# A nanobody against the helical face of a bacterial transcriptional regulator

A single histidine sat amid the binding site, on a helix that carried a glutamate beside it and an arginine one turn further on. The target presenting this mostly helical surface was a gammaproteobacterial transcriptional regulator, or possibly one domain of it, and the binder was a 125-residue nanobody. All structures and outcomes here were computed rather than measured, so every effect on binding is a prediction.

Target sequence: MSLPPLYALRAFEVAARVNSFSKAAEVLNITPGAVSRHVRTLEMWFDCELFKRQGPRVEISEAGRVLAGQLHEGFRSIEWACRAFRSEKPPVAAEGTQYAHHEMVA

Starting nanobody: EVQLVESGGGLVEAGGSLRLSCVASGLTFDRYSMAWFRQVPGQEREFVSHIGASGYYTYYADSVKGRFTISRDNAKNAMYLQMNELKPDDTAVYYCAALRPPVLGFRRPDKYDFWGQGTQVTVSS

Co-folded model of the target and the binder:
């Protein structure tokens, strides 16, 4: 029923895809420390290691790779739903205000 | 009706290469994760490789890591297995399989929804 924080799930998935807390931070417009904190939040929530810290490097764990693969597909579905809704959104007929919406109700 | 059709199997000398293909129909291919399994008579199906629906994440059994490469082309509804540095121990029937994520146990055959009929790979010494 409950989920870990969605921001932490996204930060982890991006970090896994780019294999770098610094690069993930750039993608997300946050600091590398914030990425690291999000990852640790998930590690506490799942009670397992998602990234291994090897000196100055981070490397995703096997459990982390499995979780990241599943989250990637989940976020693809969310993105697809949002894009589809945006291009199919119907015009707002009850208002006199024009927005750039000419799509039908889904 | 969902169909998975493997091709590309055959006889090859040890050290050689083969490329397997799996073409899918009857499903929304880019929503399915895909895998290769293999089976030697008298043994259970063995996990070989898995690829996520987008193609971004790939996983390999330790016995094939570094020698085999899984890929997919979602525009063609196809998945591939490039098999390099083949060994006699790679001799088996290779099966294409599909599952709808999320499934954490994707190395287990019983998690897969659809299966092909298999293609024989024989590696001679």
């Amino acid at each position: 029923m409950s989920l870990p924080p969605l921001y932490a799930l996204r930060a982890f998935e991006v970090a896994a895809r780019v294999n770098s807390f610094s690069k993930a931070a750039e993608v997300l417009n946050i600091t590398p420390g914030a990425v690291s904190r999000h990852v640790r939040t998930l590690e506490m929530w799942f009670d397992c290691e998602l990234f291994k810290r090897q000196g100055p490097r981070v490397e995703i764990s096997e459990a982390g790779r499995v979780l990241a693969g599943q989250l990637h597909e989940g976020f693809r579905s969310i993105e697809w739903a949002c894009r589809a809704f945006r291009s199919e959104k119907p015009p707002v007929a009850a208002e006199g205000t024009q927005y750039a919406h000419h799509e039908m109700v889904a | 009706e969902v169909q998975l059709v493997e091709s590309g199997g055959g006889l090859v000398e040890a050290g050689g290469s083969l490329r397997l293909s799996c073409v899918a129909s009857g499903l929304t291919f880019d929503r399915y994760s895909m895998a290769w399994f293999r089976q030697v008579p008298g043994q259970e199906r063995e996990f070989v490789s898995h690829i996520g629906a987008s193609g971004y994440y790939t996983y390999y059994a330790d016995s094939v890591k570094g020698r085999f490469t899984i890929s997919r082309d979602n525009a063609k509804n196809a998945m591939y297995l490039q098999m390099n540095e083949l060994k006699p121990d790679d001799t088996a029937v290779y099966y294409c399989a599909a599952l709808r994520p999320p499934v954490l146990g994707f190395r287990r055959p019983d998690k897969y929804d659809f299966w092909g009929q298999g293609t024989q790979v024989t590696v001679s010494s």

Nanobody residues were numbered sequentially, without an antibody scheme. Each variant was built on the running best and compared with it, and its mutations were discarded unless it took that place.

## CDR2 along the helix

Predicted affinity for the target after Y57→W improved. The CDR2 tyrosine had rested on target A68, G69 and H72, and tryptophan kept these contacts while extending to A16 and R65. Alanine and glycine leave a helix surface open to a flat ring, and the larger indole probably covered more of it. This variant became the running best.

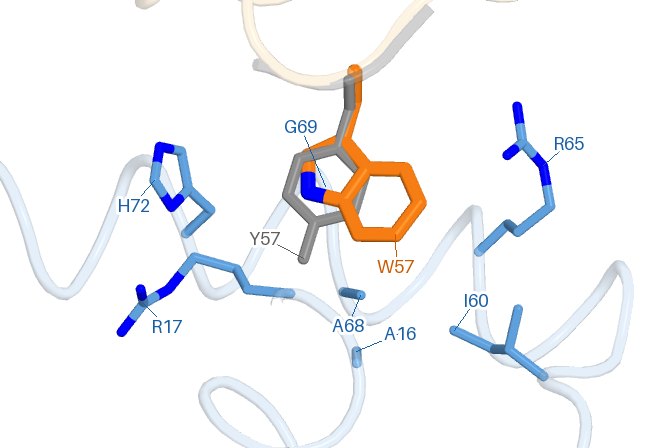
Y57→W beside target A16, R65, A68, G69 and H72, with the old side chain gray, the new one orange and target residues blue. In every panel, a dashed line is a polar contact in that particular model; some don't hold up in repeat predictions, and the text doesn't count them.

According to the structural model, the CDR2 pair Y56→R and Y59→R greatly decreased binding. Binder Y56 had packed against target R17 and hydrogen-bonded to its backbone, and Y59 had done the same with target R65. The variant could not be placed with confidence. Each mutation brought positive charge toward an arginine, so repulsion was plausible, but their effects could not be separated.

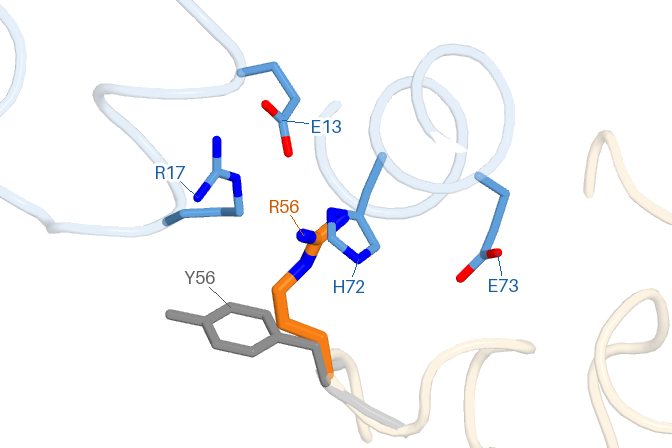
Y56→R near target E13, R17 and H72, overlaid on the earlier design's pose.

Set against the running best, G52→Q was predicted to bind worse. This CDR2 glycine had only grazed target E73, and the variant had no reliable pose. A glutamine may have lacked room, or the loop may have needed glycine's backbone freedom.

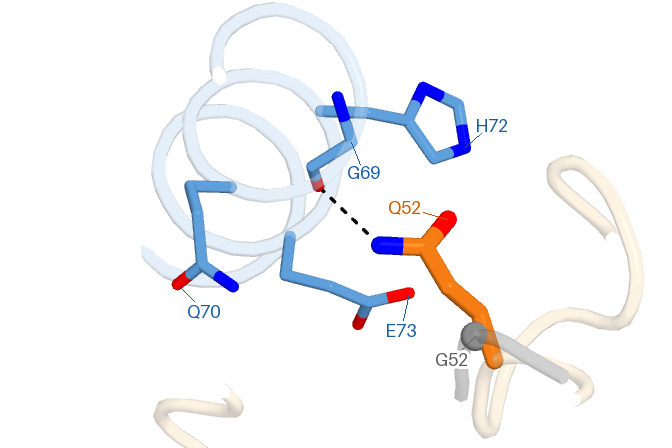
G52→Q near target G69, Q70, H72 and E73.

In the Y59→T variant, computed affinity fell far below that of the running best. The tyrosine had lain against target R65 and bonded to its backbone, whereas threonine yielded no dependable arrangement. Although it retained a hydroxyl, threonine was probably too short to reach that backbone and had no ring to pack with.

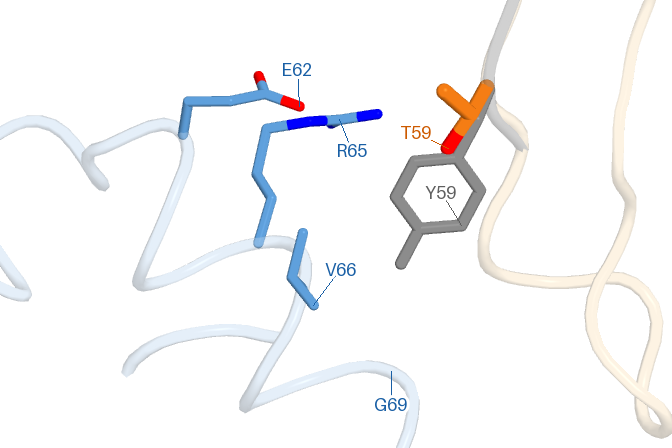
Y59→T near target E62, R65 and V66, overlaid on the earlier design's pose.

Expected affinity after W57→Q was sharply reduced. The indole had spanned target A16, R65, A68, G69 and H72, and with glutamine the binding geometry became uncertain. A flexible polar chain was presumably a poor substitute for a broad aromatic face.

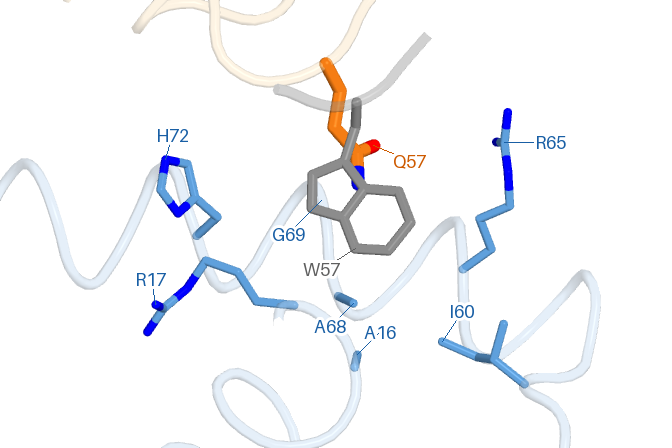
W57→Q among target A16, R65, A68, G69 and H72.

## CDR3 and the contacts around R65, V66 and Q70

According to the model, V103→Q left binding essentially unaffected. This CDR3 position hydrogen-bonded to target Q70 through its backbone, which glutamine could do as well as valine. The new side chain added packing on Q70, while binder D30 lost a backbone hydrogen bond to target R76. The changes may have offset each other, and valine was retained.

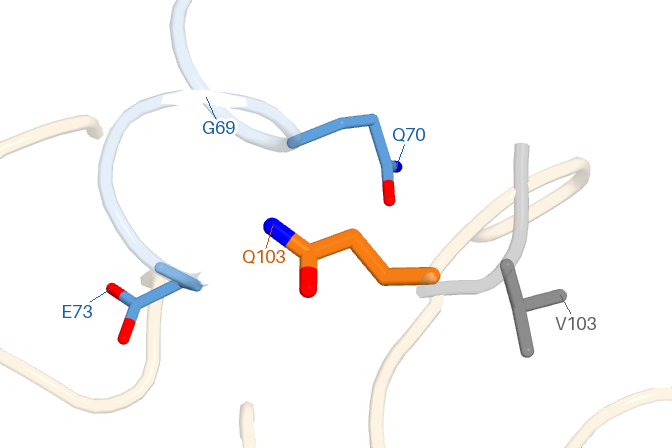
V103→Q beside target G69, Q70 and E73.

Compared with the running best, T58→L in CDR2 came out worse in the prediction. Threonine and leucine made the same backbone hydrogen bond to target R65, so the contacts did not explain the loss.

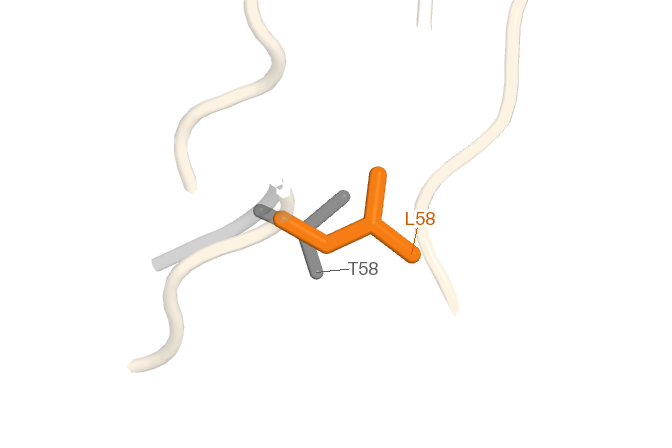
T58→L, with no target residue near enough to be drawn.

For the variant combining R31→W and W57→N, modelled affinity dropped steeply. Binder R31, in CDR1, had leaned on target W80, and W57 had covered the patch around target A68 and G69. No trustworthy pose emerged. Given the glutamine result, removing the ring at 57 could have sufficed, and the effect of tryptophan at 31 remained unknown.

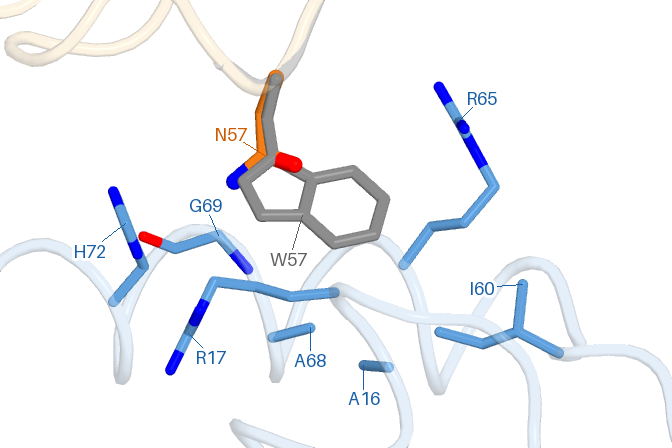
W57→N near target A16, A68, G69 and H72, overlaid on the earlier design's pose.

Predicted affinity after P101→I was reduced. The CDR3 proline had packed against target E73, and the isoleucine variant was not confidently positioned. Proline restricts the backbone, so it may have held the loop in a shape that isoleucine could not maintain.

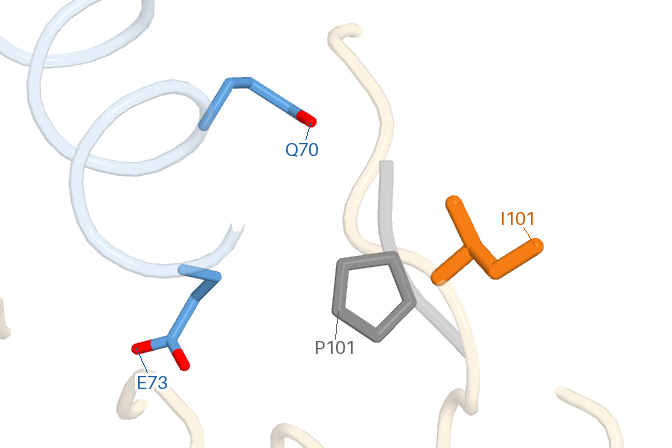
P101→I beside target Q70 and E73.

In the structural model, L104→S decreased binding by a wide margin. The CDR3 leucine had rested on target Q70, while serine left the pose unresolved. The position appeared to need nonpolar bulk, which a small hydroxyl-bearing residue could not supply.

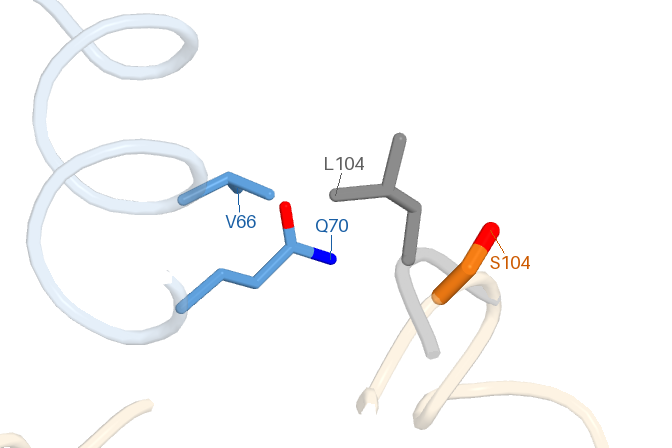
L104→S near target V66 and Q70.

Relative to the running best, P101→D with F106→M was computed to be worse. Binder P101 had contacted target E73, and F106, also in CDR3, had contacted target V66. The variant lacked a credible pose. Aspartate removed proline's rigidity and put an acid near a glutamate, while methionine gave up a ring, but neither could be blamed individually.

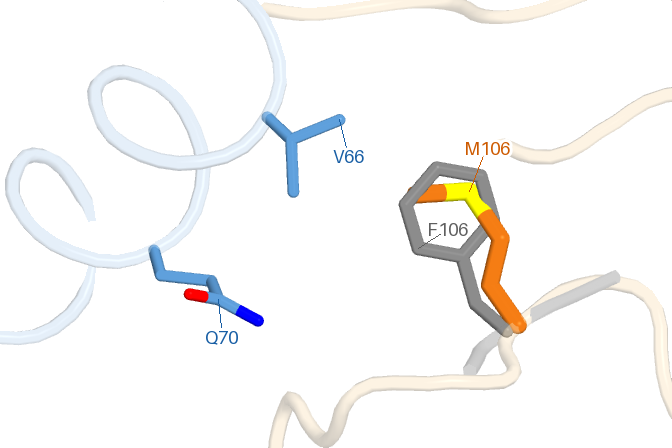
F106→M near target V66 and Q70.

With F106→D alone, expected affinity was much lower than in the running best. Phenylalanine had offered target V66 a hydrophobic partner, and no firm placement was found with aspartate. A carboxylate is costly to strip of water against a valine, which may account for the decline.

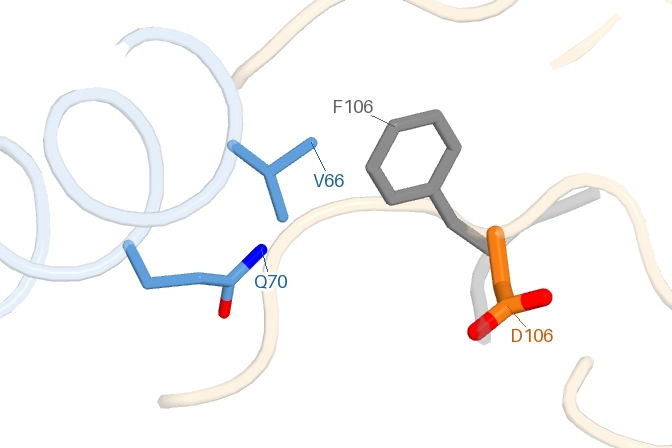
F106→D near target V66 and Q70, overlaid on the earlier design's pose.

Modelled affinity after Y59→G in CDR2 was heavily reduced. Glycine removed both the ring that had packed on target R65 and the hydroxyl that had reached its backbone, and the pose was again doubtful. Together with the threonine result, this suggested that the whole tyrosine side chain mattered.

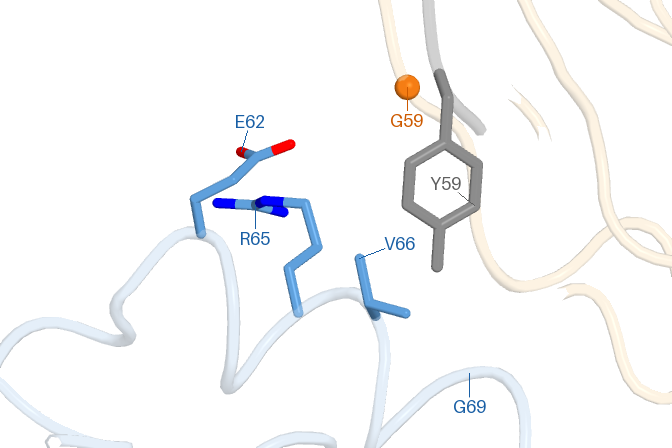
Y59→G near target E62, R65, V66 and G69.

## The polar patch at H72, E73 and R76, and nearby W80

According to the model, A53→S increased binding. The CDR2 alanine had packed on target E73 and bonded to it through the backbone. Serine kept that bond and added hydrogen bonds to E73 and R76, plausibly because a hydroxyl can both donate to an acid and accept from an arginine. The network also shifted: binder S33 gained a bond to E73, S54 lost its bonds to E73, and R107 lost its salt bridge with target E62. S53 joined W57 in the running best.

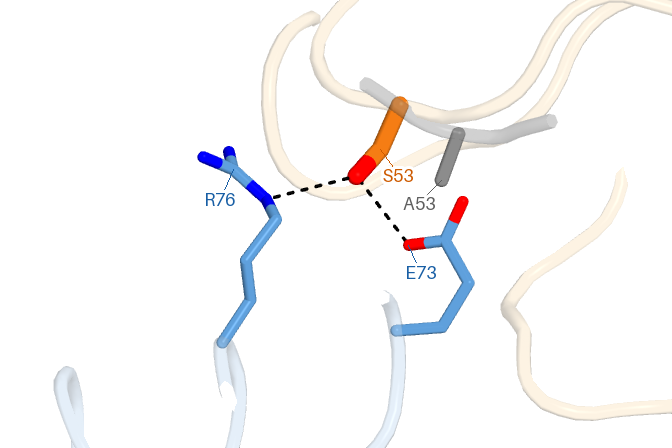
A53→S beside target E73 and R76.

Measured against that design in the computation, S54→R was worse. The neighbouring serine had hydrogen-bonded to target H72 and packed on R76. Arginine kept the packing but lost the bond and placed like charge near R76, a likely penalty. Binder S33 and Y56 also lost their bonds to target E73 and R17. New contacts, including a salt bridge from binder D30 to target R76, evidently did not compensate.

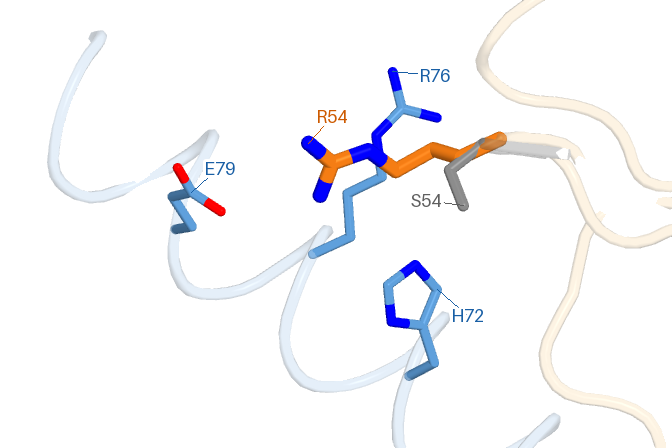
S54→R near target H72, R76 and E79.

In the R31→N variant, predicted affinity decreased relative to the running best. The long CDR1 arginine had lain against target W80, whereas asparagine scarcely reached it. Arginine pairs well with an indole face, and the shorter, neutral amide probably forfeited that benefit.

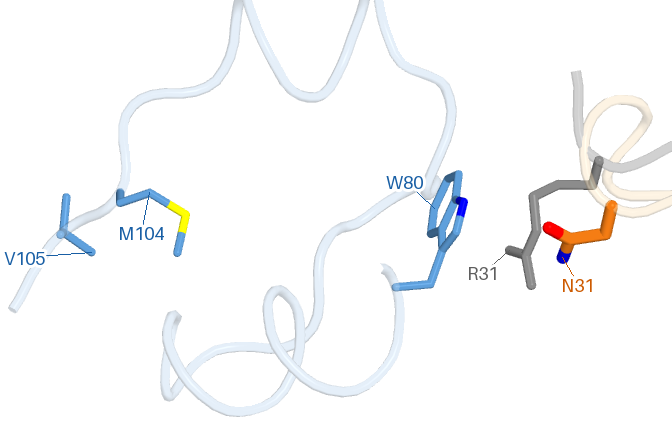
R31→N near target W80, M104 and V105.

Computed affinity after S54→D improved. Aspartate preserved the serine's hydrogen bond to target H72 and its packing on R76, and added a salt bridge with R76. Since arginine here had fared worse, charge complementarity was the likely reason. D54 was carried into the running best.

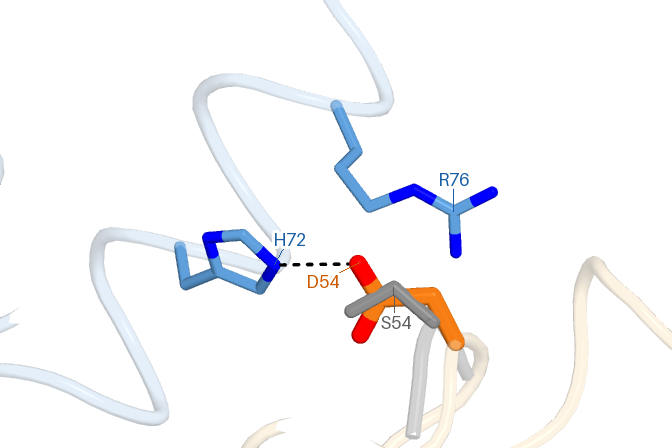
S54→D beside target H72 and R76.

The structural model indicated that D54→G decreased binding. Glycine lost the salt bridge with target R76 and the bond to H72, keeping only a glancing contact with R76. Binder Y56 gained packing on H72 but lost its bond to the target R17 backbone. The result supported the inference that the carboxylate itself contributed.

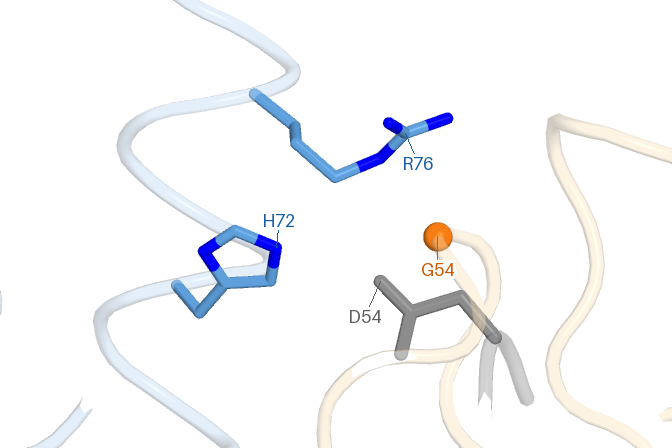
D54→G near target H72 and R76.

## The contacts at R17 and L67

Against the running best, Y56→Q with L104→F was predicted to bind better. In CDR2, glutamine gave up the tyrosine's hydrogen bond to the target R17 backbone but packed on R17 and H72. In CDR3, phenylalanine kept leucine's contact with target Q70 and extended to V66 and L67. Wider hydrophobic coverage would agree with the serine result at 104, although neither mutation was tested alone. Both were kept.

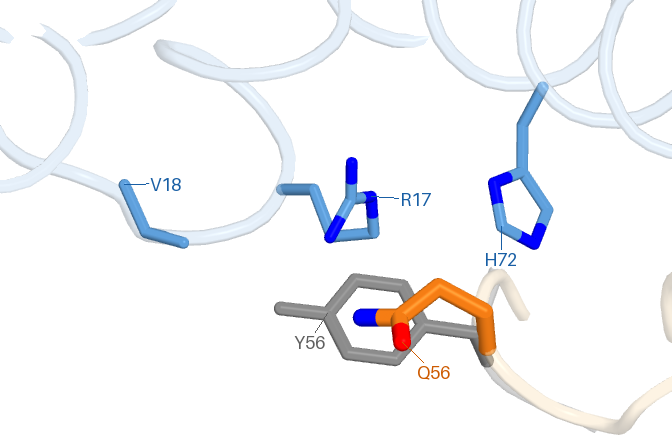
Y56→Q beside target R17, V18 and H72.

## The interface as a whole

The best design overall carried A53→S, S54→D, Y56→Q, Y57→W and L104→F. It was predicted to bind far better than the starting nanobody, with moderate confidence in the modelled interface.

Final nanobody: EVQLVESGGGLVEAGGSLRLSCVASGLTFDRYSMAWFRQVPGQEREFVSHIGSDGQWTYYADSVKGRFTISRDNAKNAMYLQMNELKPDDTAVYYCAALRPPVFGFRRPDKYDFWGQGTQVTVSS

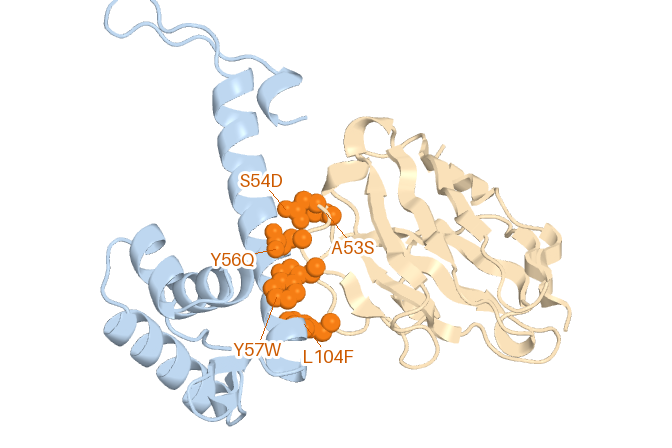
The final complex, with the target pale blue, the binder pale orange and side chains that differ from the start as orange spheres.

The predictions favored an interface carried mainly by CDR2. It called for a large aromatic at binder position 57 over target A68 and G69, and tyrosine at 59 against target R65. At the polar patch, a small hydroxyl at 53 linked target E73 and R76, and an acid at 54 engaged H72 and R76. In CDR3, position 104 favored a bulky hydrophobe near target V66, L67 and Q70, with phenylalanine supported only alongside binder Q56.

Binder R31, G52, T58, P101 and F106 were best left unchanged among the options tried, although F106 was not among the final contacts. Binder R107 again paired with target E62 in the final model, and position 103 tolerated either valine or glutamine. The predictions argued against positive charge near target R76, an acid against target V66, a bulky residue at binder position 52, and small or polar replacements at 57, 59 and 104.